# Tuning a minibinder against a Vibrio GatB/YqeY domain-containing protein

The target was a GatB/YqeY domain-containing protein from Vibrio.

Target sequence: MNMYQRLRNEKVRALKEKDSVAKRLIPYVLSMANTKDGLVGGSAGAEPSDAAIFDSINKTISANKDLLENKECANLRAEIAFLETLLPDVMGEDELRKVMSELQFETIGDAMKQLSQQYPGKFEKPMASKIAREML

Starting binder: DLDELIEKLLKGKSPKEALRIIQVFVKNNDPKTIEELVEKLEEAAKKKGDDNFEDHVAGLVYLINSLQ

Predicted starting complex, target first:
Amino acid sequence: MNMYQRLRNEKVRALKEKDSVAKRLIPYVLSMANTKDGLVGGSAGAEPSDAAIFDSINKTISANKDLLENKECANLRAEIAFLETLLPDVMGEDELRKVMSELQFETIGDAMKQLSQQYPGKFEKPMASKIAREML
Amino acid sequence: DLDELIEKLLKGKSPKEALRIIQVFVKNNDPKTIEELVEKLEEAAKKKGDDNFEDHVAGLVYLINSLQ
């Protein structure tokens, strides 16, 4: 089951269980992911990719963390906590190096593309970029 | 006026452009006018009956509420 279907199921659960955090955030994440994939917001039948969904989740977490630096807010922390439950486990440096050593790439961009296709949401982009530079 | 803004927001603005439009609107209007925008957006979403469009509208409402 892909992330789009998982989030659609979570939307149903959030409504049934009156989970206000998930109810607010899931449509926002999907809207941003649609836009990231070049889908015009409000386009019928469009499904964002897992990569776009994870990117949207991570961007929302980052934005909420930035806001918390200015003012403490329990609602923002609850939003971060929910969003983090949607993310897969992220590979540590040792595991990421092992996986990347098995890839063939000529550029950092090619390495990042392959990682996003094979391991969407399972690696930190700055760490992967660093490793790719070391292997070229 | 509001109808034109709603049309712009619903035509699929990039997240950066939609945020900028919403920021200006929230800064320059009173809470009652902001509520009217939200109500019109939600009405448009119900009328169209498309899941992705409803998600788009709900995302816009989330941004509006976050900026108040």

All structures and binding effects here were computed, and it would take experiments to confirm them.

## The binder's fourth helix and the loop leading into it

The first replacement, D50N, seemed to leave predicted affinity for the target higher. The starting binder had no reliable placement, whereas this variant docked with N50 hydrogen-bonded to the backbone of target G42. Unlike aspartate, asparagine is uncharged and can donate a hydrogen bond, which may suit this glycine-rich target loop. The variant became the parent, the design on which further replacements were made.

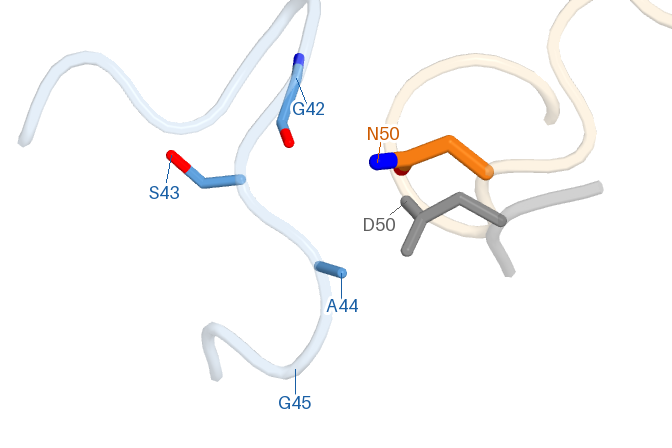
D50N beside target G42, S43, A44 and G45, with the old side chain in gray, the new one in orange and target residues in blue. The close-ups each come from a single predicted structure, whose polar contacts are dashed; some don't hold up in repeat predictions, and the text doesn't count them.

With P15Q, G59I and Y62W, modelled association deteriorated sharply. In the parent, P15 rested on target Y28 and S31, G59 grazed the same pair, and Y62 lay against target R24, L25, Y28 and E79, hydrogen-bonding to E79. Larger side chains may have crowded this surface, but the variant could not be placed reliably, and no replacement could be singled out.

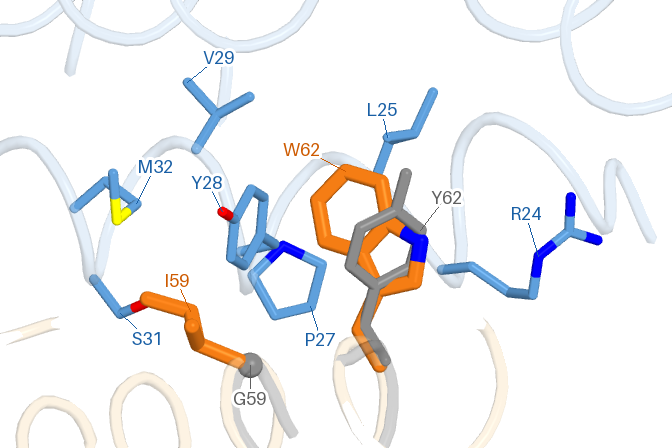
Y62W and G59I laid onto the parent's pose, near target R24, L25, Y28 and S31.

N50V, F53L and Y62F on the binder sent predicted binding far below the parent's, leaving no dependable pose. Valine could not supply the side-chain hydrogen bond to target G42, and phenylalanine lacked the hydroxyl for target E79. Binder F53 had only brushed target G41, so the two polar losses seemed the likelier causes.

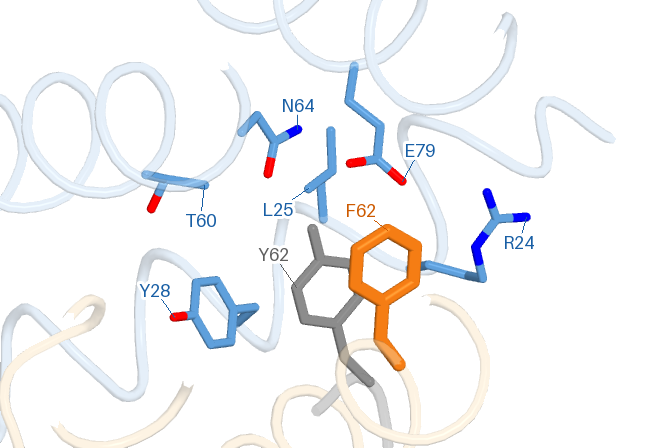
Y62F among target R24, L25, Y28 and E79.

Taken together, S14T, K16W, D51E and D55E appeared to strongly disfavor binding in the prediction. Docking became uncertain. Of these binder residues, D55 had been the most engaged, forming salt bridges with target R8 and K11 while touching P27 and L30. Glutamate keeps the charge but carries it farther out, which might fit poorly, though the other replacements could also have contributed.

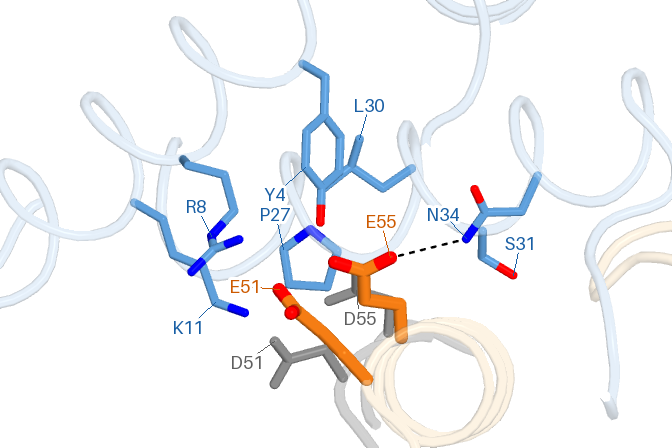
D55E and D51E near target R8, K11, P27 and L30.

It seemed that D51K, D55Y and Y62F left computed affinity much lower, with no convincing complex. The set removed the binder's carboxylate facing target R8 and K11, put a positive charge near R8, and deleted the hydroxyl that bonded to target E79. Any of these could have hurt.

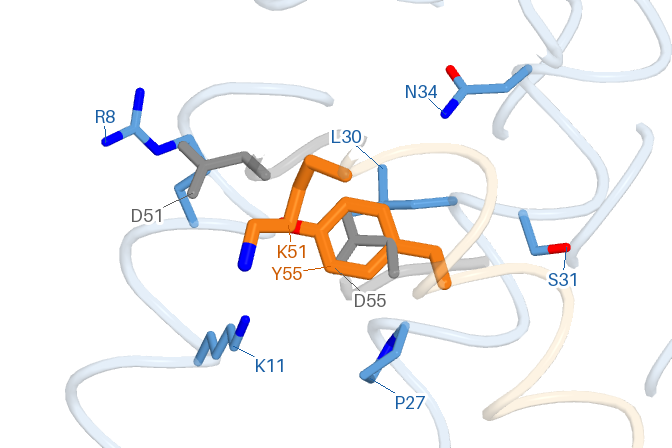
D55Y and D51K with target R8, K11, P27 and L30.

With K16L, N52M and L63I, predicted association weakened. The parent's K16 had sat near the like charge of target K59, its N52 had hydrogen-bonded to the backbone of target S43, and its L63 had leaned on target Y28. Losing the asparagine's bond was a plausible cost, but the variant gave no trustworthy pose in which to check.

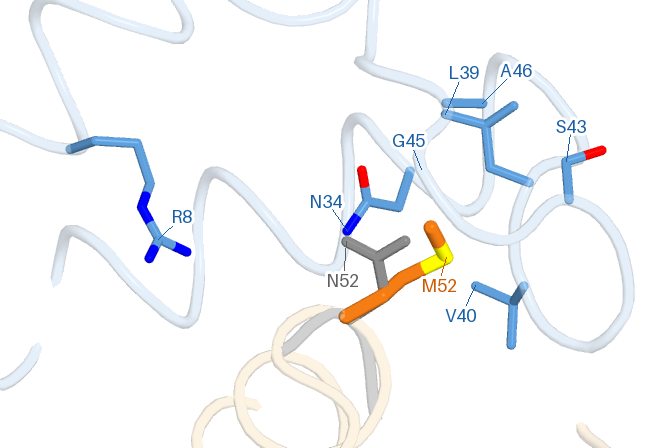
N52M near target N34, L39, S43 and A46.

Y62D on the binder took modelled binding far below the parent's, and a well-defined docking was lost. Aspartate removed the ring that had lain against target R24, L25 and Y28, and offered target E79 a like charge in place of a hydrogen-bond donor. Both lost packing and repulsion probably mattered.

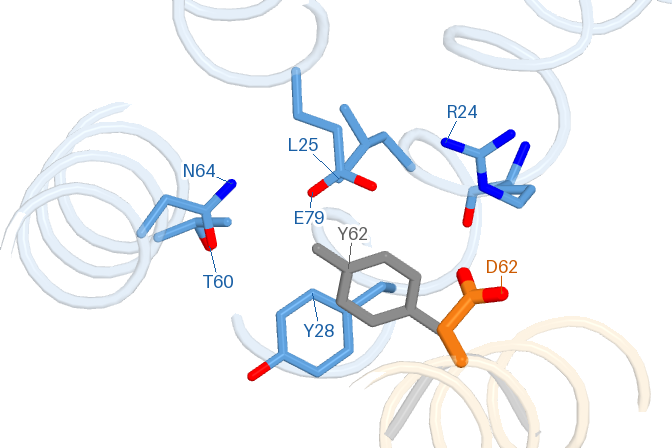
Y62D laid onto the parent's pose, with target R24, L25, Y28 and E79.

## Around target M32 and the glycine-rich loop

Taken on its own, P15F appeared to favor binding in the model. Phenylalanine kept proline's contacts with target Y28 and S31 and also reached M32, while binder N50 gained packing against target A44. The larger ring presumably covered the tyrosine and methionine surface more fully. P15F joined D50N in the parent.

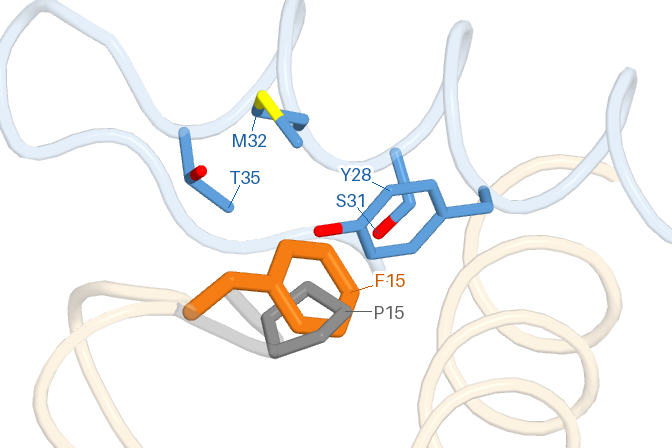
P15F against target Y28, S31, M32 and T35.

N52M alone seemed to leave predicted affinity lower. Binder N52 had hydrogen-bonded to the backbone of target S43 and A46, whereas methionine settled against target L39. The bond from binder N50 to target G42 also disappeared, as did the packing of binder Y62 on target E79. A nonpolar contact apparently did not repay the polar ones lost along the loop.

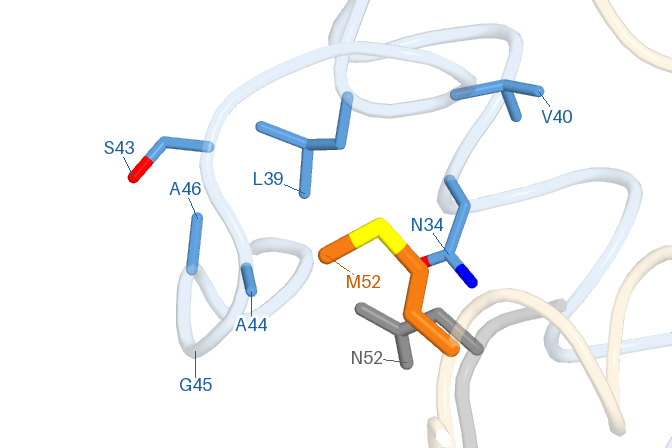
N52M alongside target L39, S43 and A46.

With D51E, F53T, D55E and A58V, computed association fell steeply, and the binder had no clear placement. The parent's D51 and D55 had formed salt bridges with target R8 and K11 respectively, and its A58 had sat against target P27. Longer acids or a branched valine might have spoiled that spacing, although a cost from replacing the lightly engaged binder F53 could not be excluded.

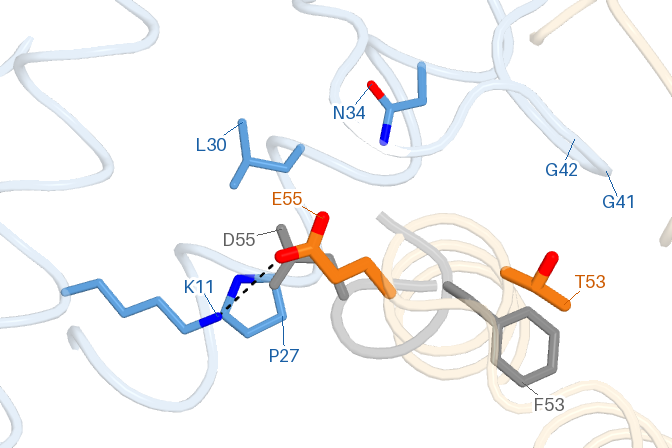
D55E and F53T near target K11, P27, G41 and G42.

A45I, N52M and N65E on the binder brought predicted binding down relative to the parent. Binder E65 found a new salt bridge with target R24, while position 45 made no lasting contact before or after. Binder M52 lay against target N34, L39 and A46 without asparagine's hydrogen bonds, and the new charge pair seemingly could not make up the difference.

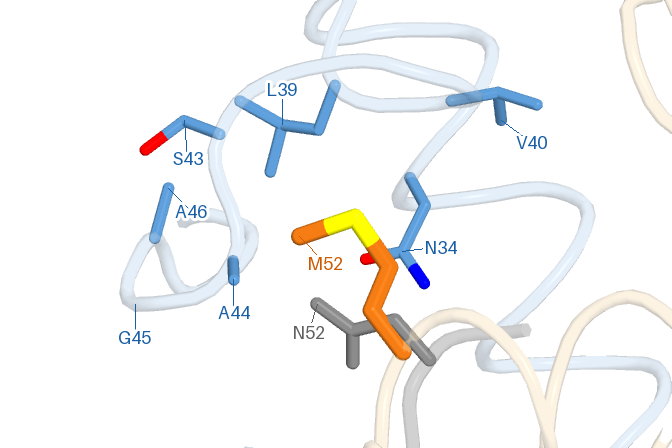
N52M beside target N34, L39 and A46.

As a group, D51I, N52M and S66K appeared to favor modelled binding. Binder I51 traded a salt bridge with target R8 for packing against it, and M52 traded its loop hydrogen bonds for contact with target L39 and A46. Where binder S66 had made no steady contact, K66 hydrogen-bonded to target N64 and formed a salt bridge with E79. Since N52M alone had scored worse, the gain probably came from one or both of its companions. All three were carried forward.

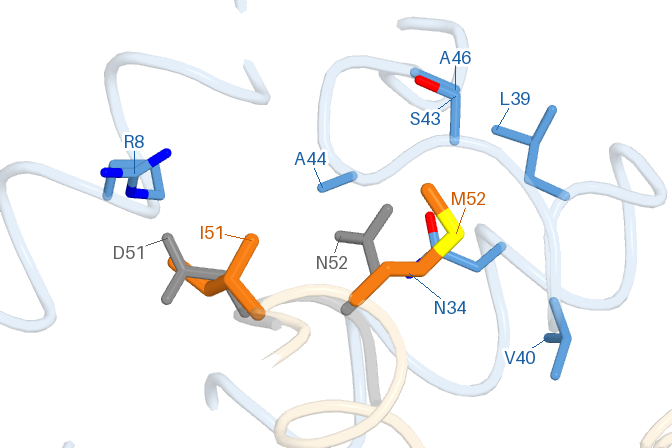
N52M and D51I with target R8, L39 and A46.

## The target helix from Y28 to T35

It seemed that K16L, Q23R, P31S and L63I left predicted affinity higher. Binder L16 rested on target M32 and T35, where lysine had made no lasting contact, and I63 stayed against target Y28. Binder positions 23 and 31 remained outside the interface. The pose also shifted, moving binder M52 off target L39 and onto Y4 and G45. Leucine's new nonpolar contact was an appealing explanation, but it was not isolated. The parent took on all four.

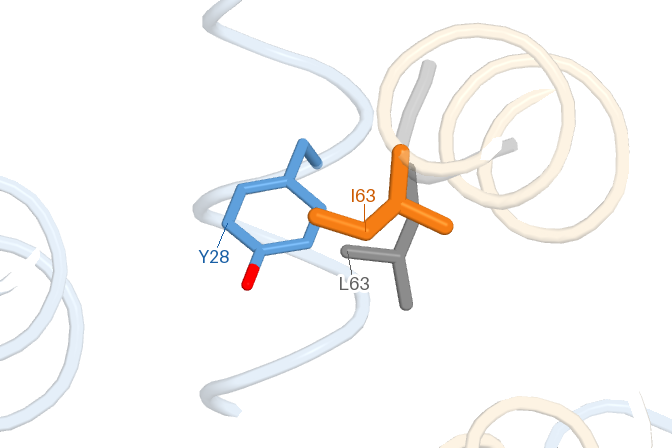
L63I next to target Y28.

With M52N, V61I and I63T, computed association improved, and this variant became the parent. In place of methionine's packing, binder N52 hydrogen-bonded to target R8 and the backbone of S43 and A46, and touched G42. Binder position 61 still had no steady contact, and T63 loosened to a graze of target Y28. Elsewhere, backbone hydrogen bonds linked binder K13 with target G41, and binder F15 and L16 with target T35. The earlier single replacement at 52 suggested that restoring asparagine helped.

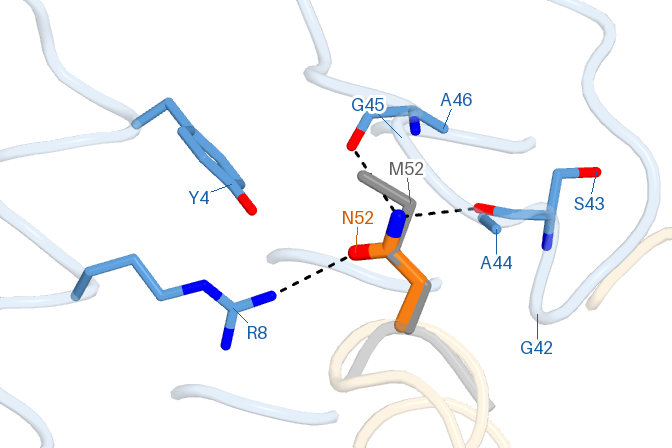
M52N among target R8, G42, S43 and A46.

F15H on the binder put predicted binding far below the parent's. Histidine still touched target Y28 and M32, but lost target S31 and the backbone hydrogen bond with T35. Binder L16 lost its own bond to T35 and its contact with M32, and binder K13 let go of target G41. The smaller, more polar ring apparently failed to seat this whole stretch.

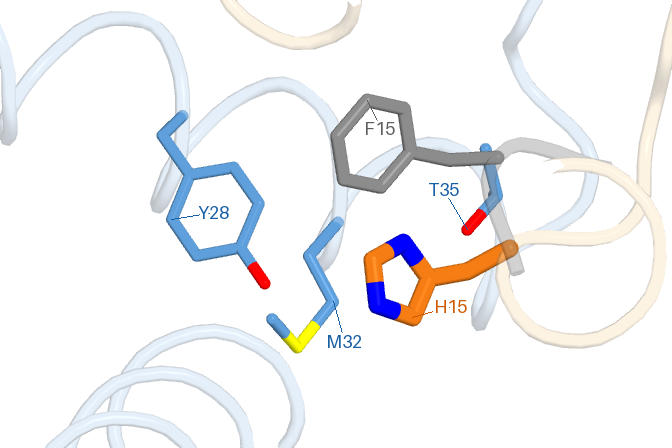
F15H with the old binder laid onto the new pose, beside target Y28, M32 and T35.

## Target R8, K11 and the neighboring loop

Taken together, I51F, N52I and H56Q appeared to disfavor binding in the prediction. Binder F51 still lay on target R8, and Q56 kept the backbone hydrogen bond with target S31 while moving from G41 to L39. Binder I52, however, only skimmed target G42, and the backbone bonds at binder positions 13, 15 and 16 vanished. The loss of asparagine's hydrogen bonds was again the leading suspect.

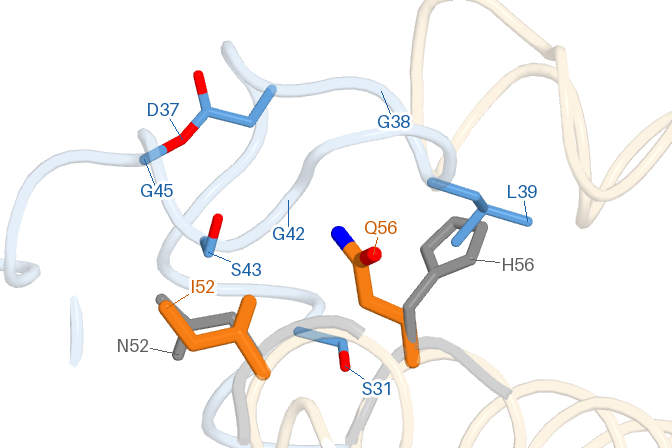
N52I and H56Q near target S31, L39, G42 and S43.

L19Y, N52K, H56N and K66T seemed to leave expected affinity much lower, with no credible docking. Lysine at binder position 52 replaced the loop-binding amide with a positive charge near target R8, and threonine at 66 could not form a salt bridge with target E79. Those likely costs could not be separated from the changes to binder L19 and H56, which had been near target M32 and G41 respectively.

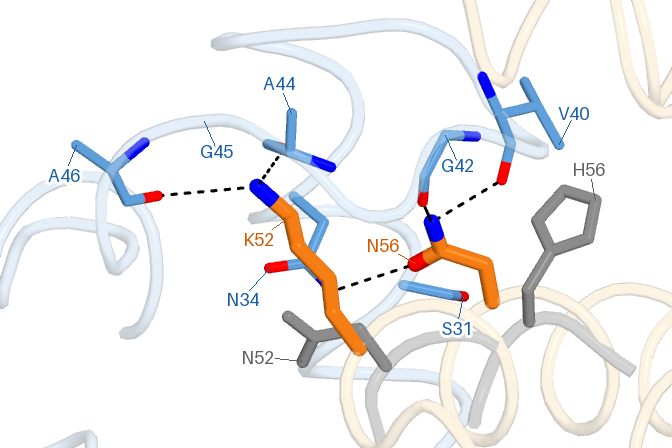
N52K and H56N with target S31, N34, G42 and A46.

With G12P, L16K, F53L and D55E, modelled association deteriorated badly, and the pose was unresolved. Binder G12 and F53 had made only glancing contacts, but L16 had covered target M32 and T35, and D55 had paired with target R8 and K11. Disturbing either site could explain the drop, as could proline's restriction of the binder loop.

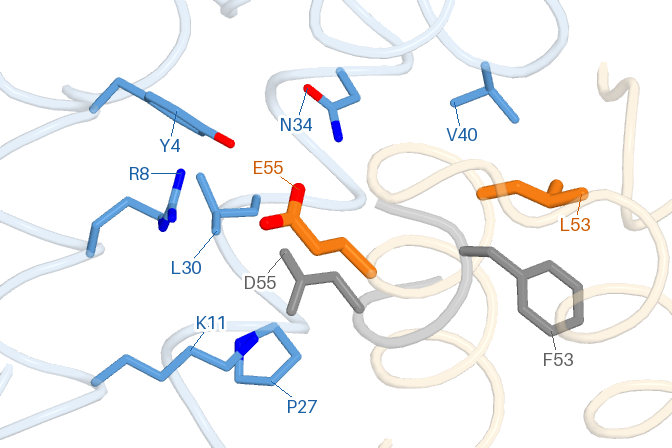
D55E and F53L near target R8, K11, P27 and V40.

D55I on the binder drove predicted binding far down against the parent. Isoleucine touched target P27 and L30 and kept the backbone hydrogen bond with target S31, but both salt bridges were gone. Hydrogen bonds from binder L16, N52 and H56 to target T35, R8 and S31, respectively, went too. This isolated replacement suggested that packing was no substitute for aspartate's charge.

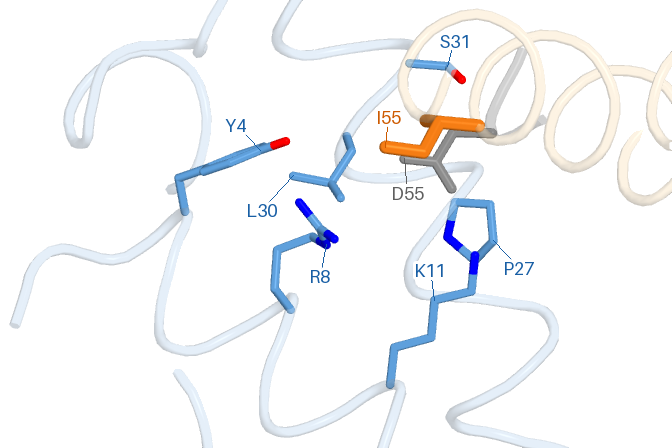
D55I among target R8, K11, P27, L30 and S31.

## What this target wants from a binder

The best design overall was the variant made by M52N, V61I and I63T. It had a confidently modelled interface and was predicted to bind far better than the start, from which it differed by P15F, K16L, Q23R, P31S, D50N, D51I, V61I, L63T and S66K.

Final binder: DLDELIEKLLKGKSFLEALRIIRVFVKNNDSKTIEELVEKLEEAAKKKGNINFEDHVAGLIYTINKLQ

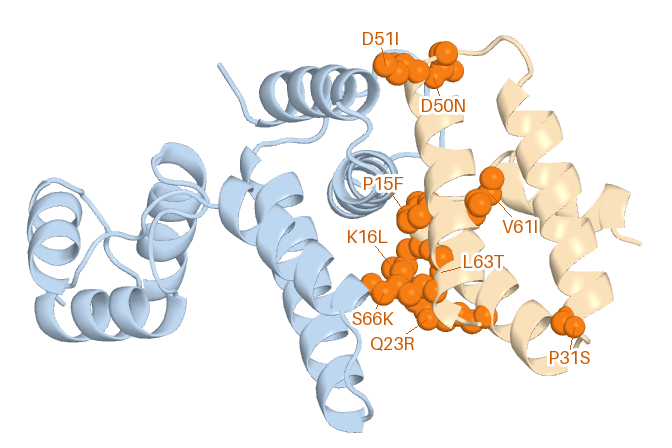
The whole final complex, with the target in pale blue, the binder in pale orange and side chains that differ from the start as orange spheres.

The predictions favored phenylalanine at binder position 15 over target Y28 and M32, and asparagines at 50 and 52 to hydrogen-bond with the target's glycine-rich loop. They also favored aspartate at 55 facing target R8 and K11, and tyrosine at 62, with its ring against target R24, L25 and Y28 and its hydroxyl toward E79. Single replacements supported each of these choices.

Support was less direct for binder L16 on target M32 and T35, binder I51 on target R8, and binder K66 beside target N64 and E79, since each arrived in a group. Binder K13, H56 and A58 completed the modelled interface but were never varied alone.

The predictions argued against an aspartate at binder position 50 or 62, histidine at 15, and nonpolar side chains at 52 or 55. Even the conservative D55E and Y62F appeared only in variants predicted to bind far worse, though always alongside other replacements.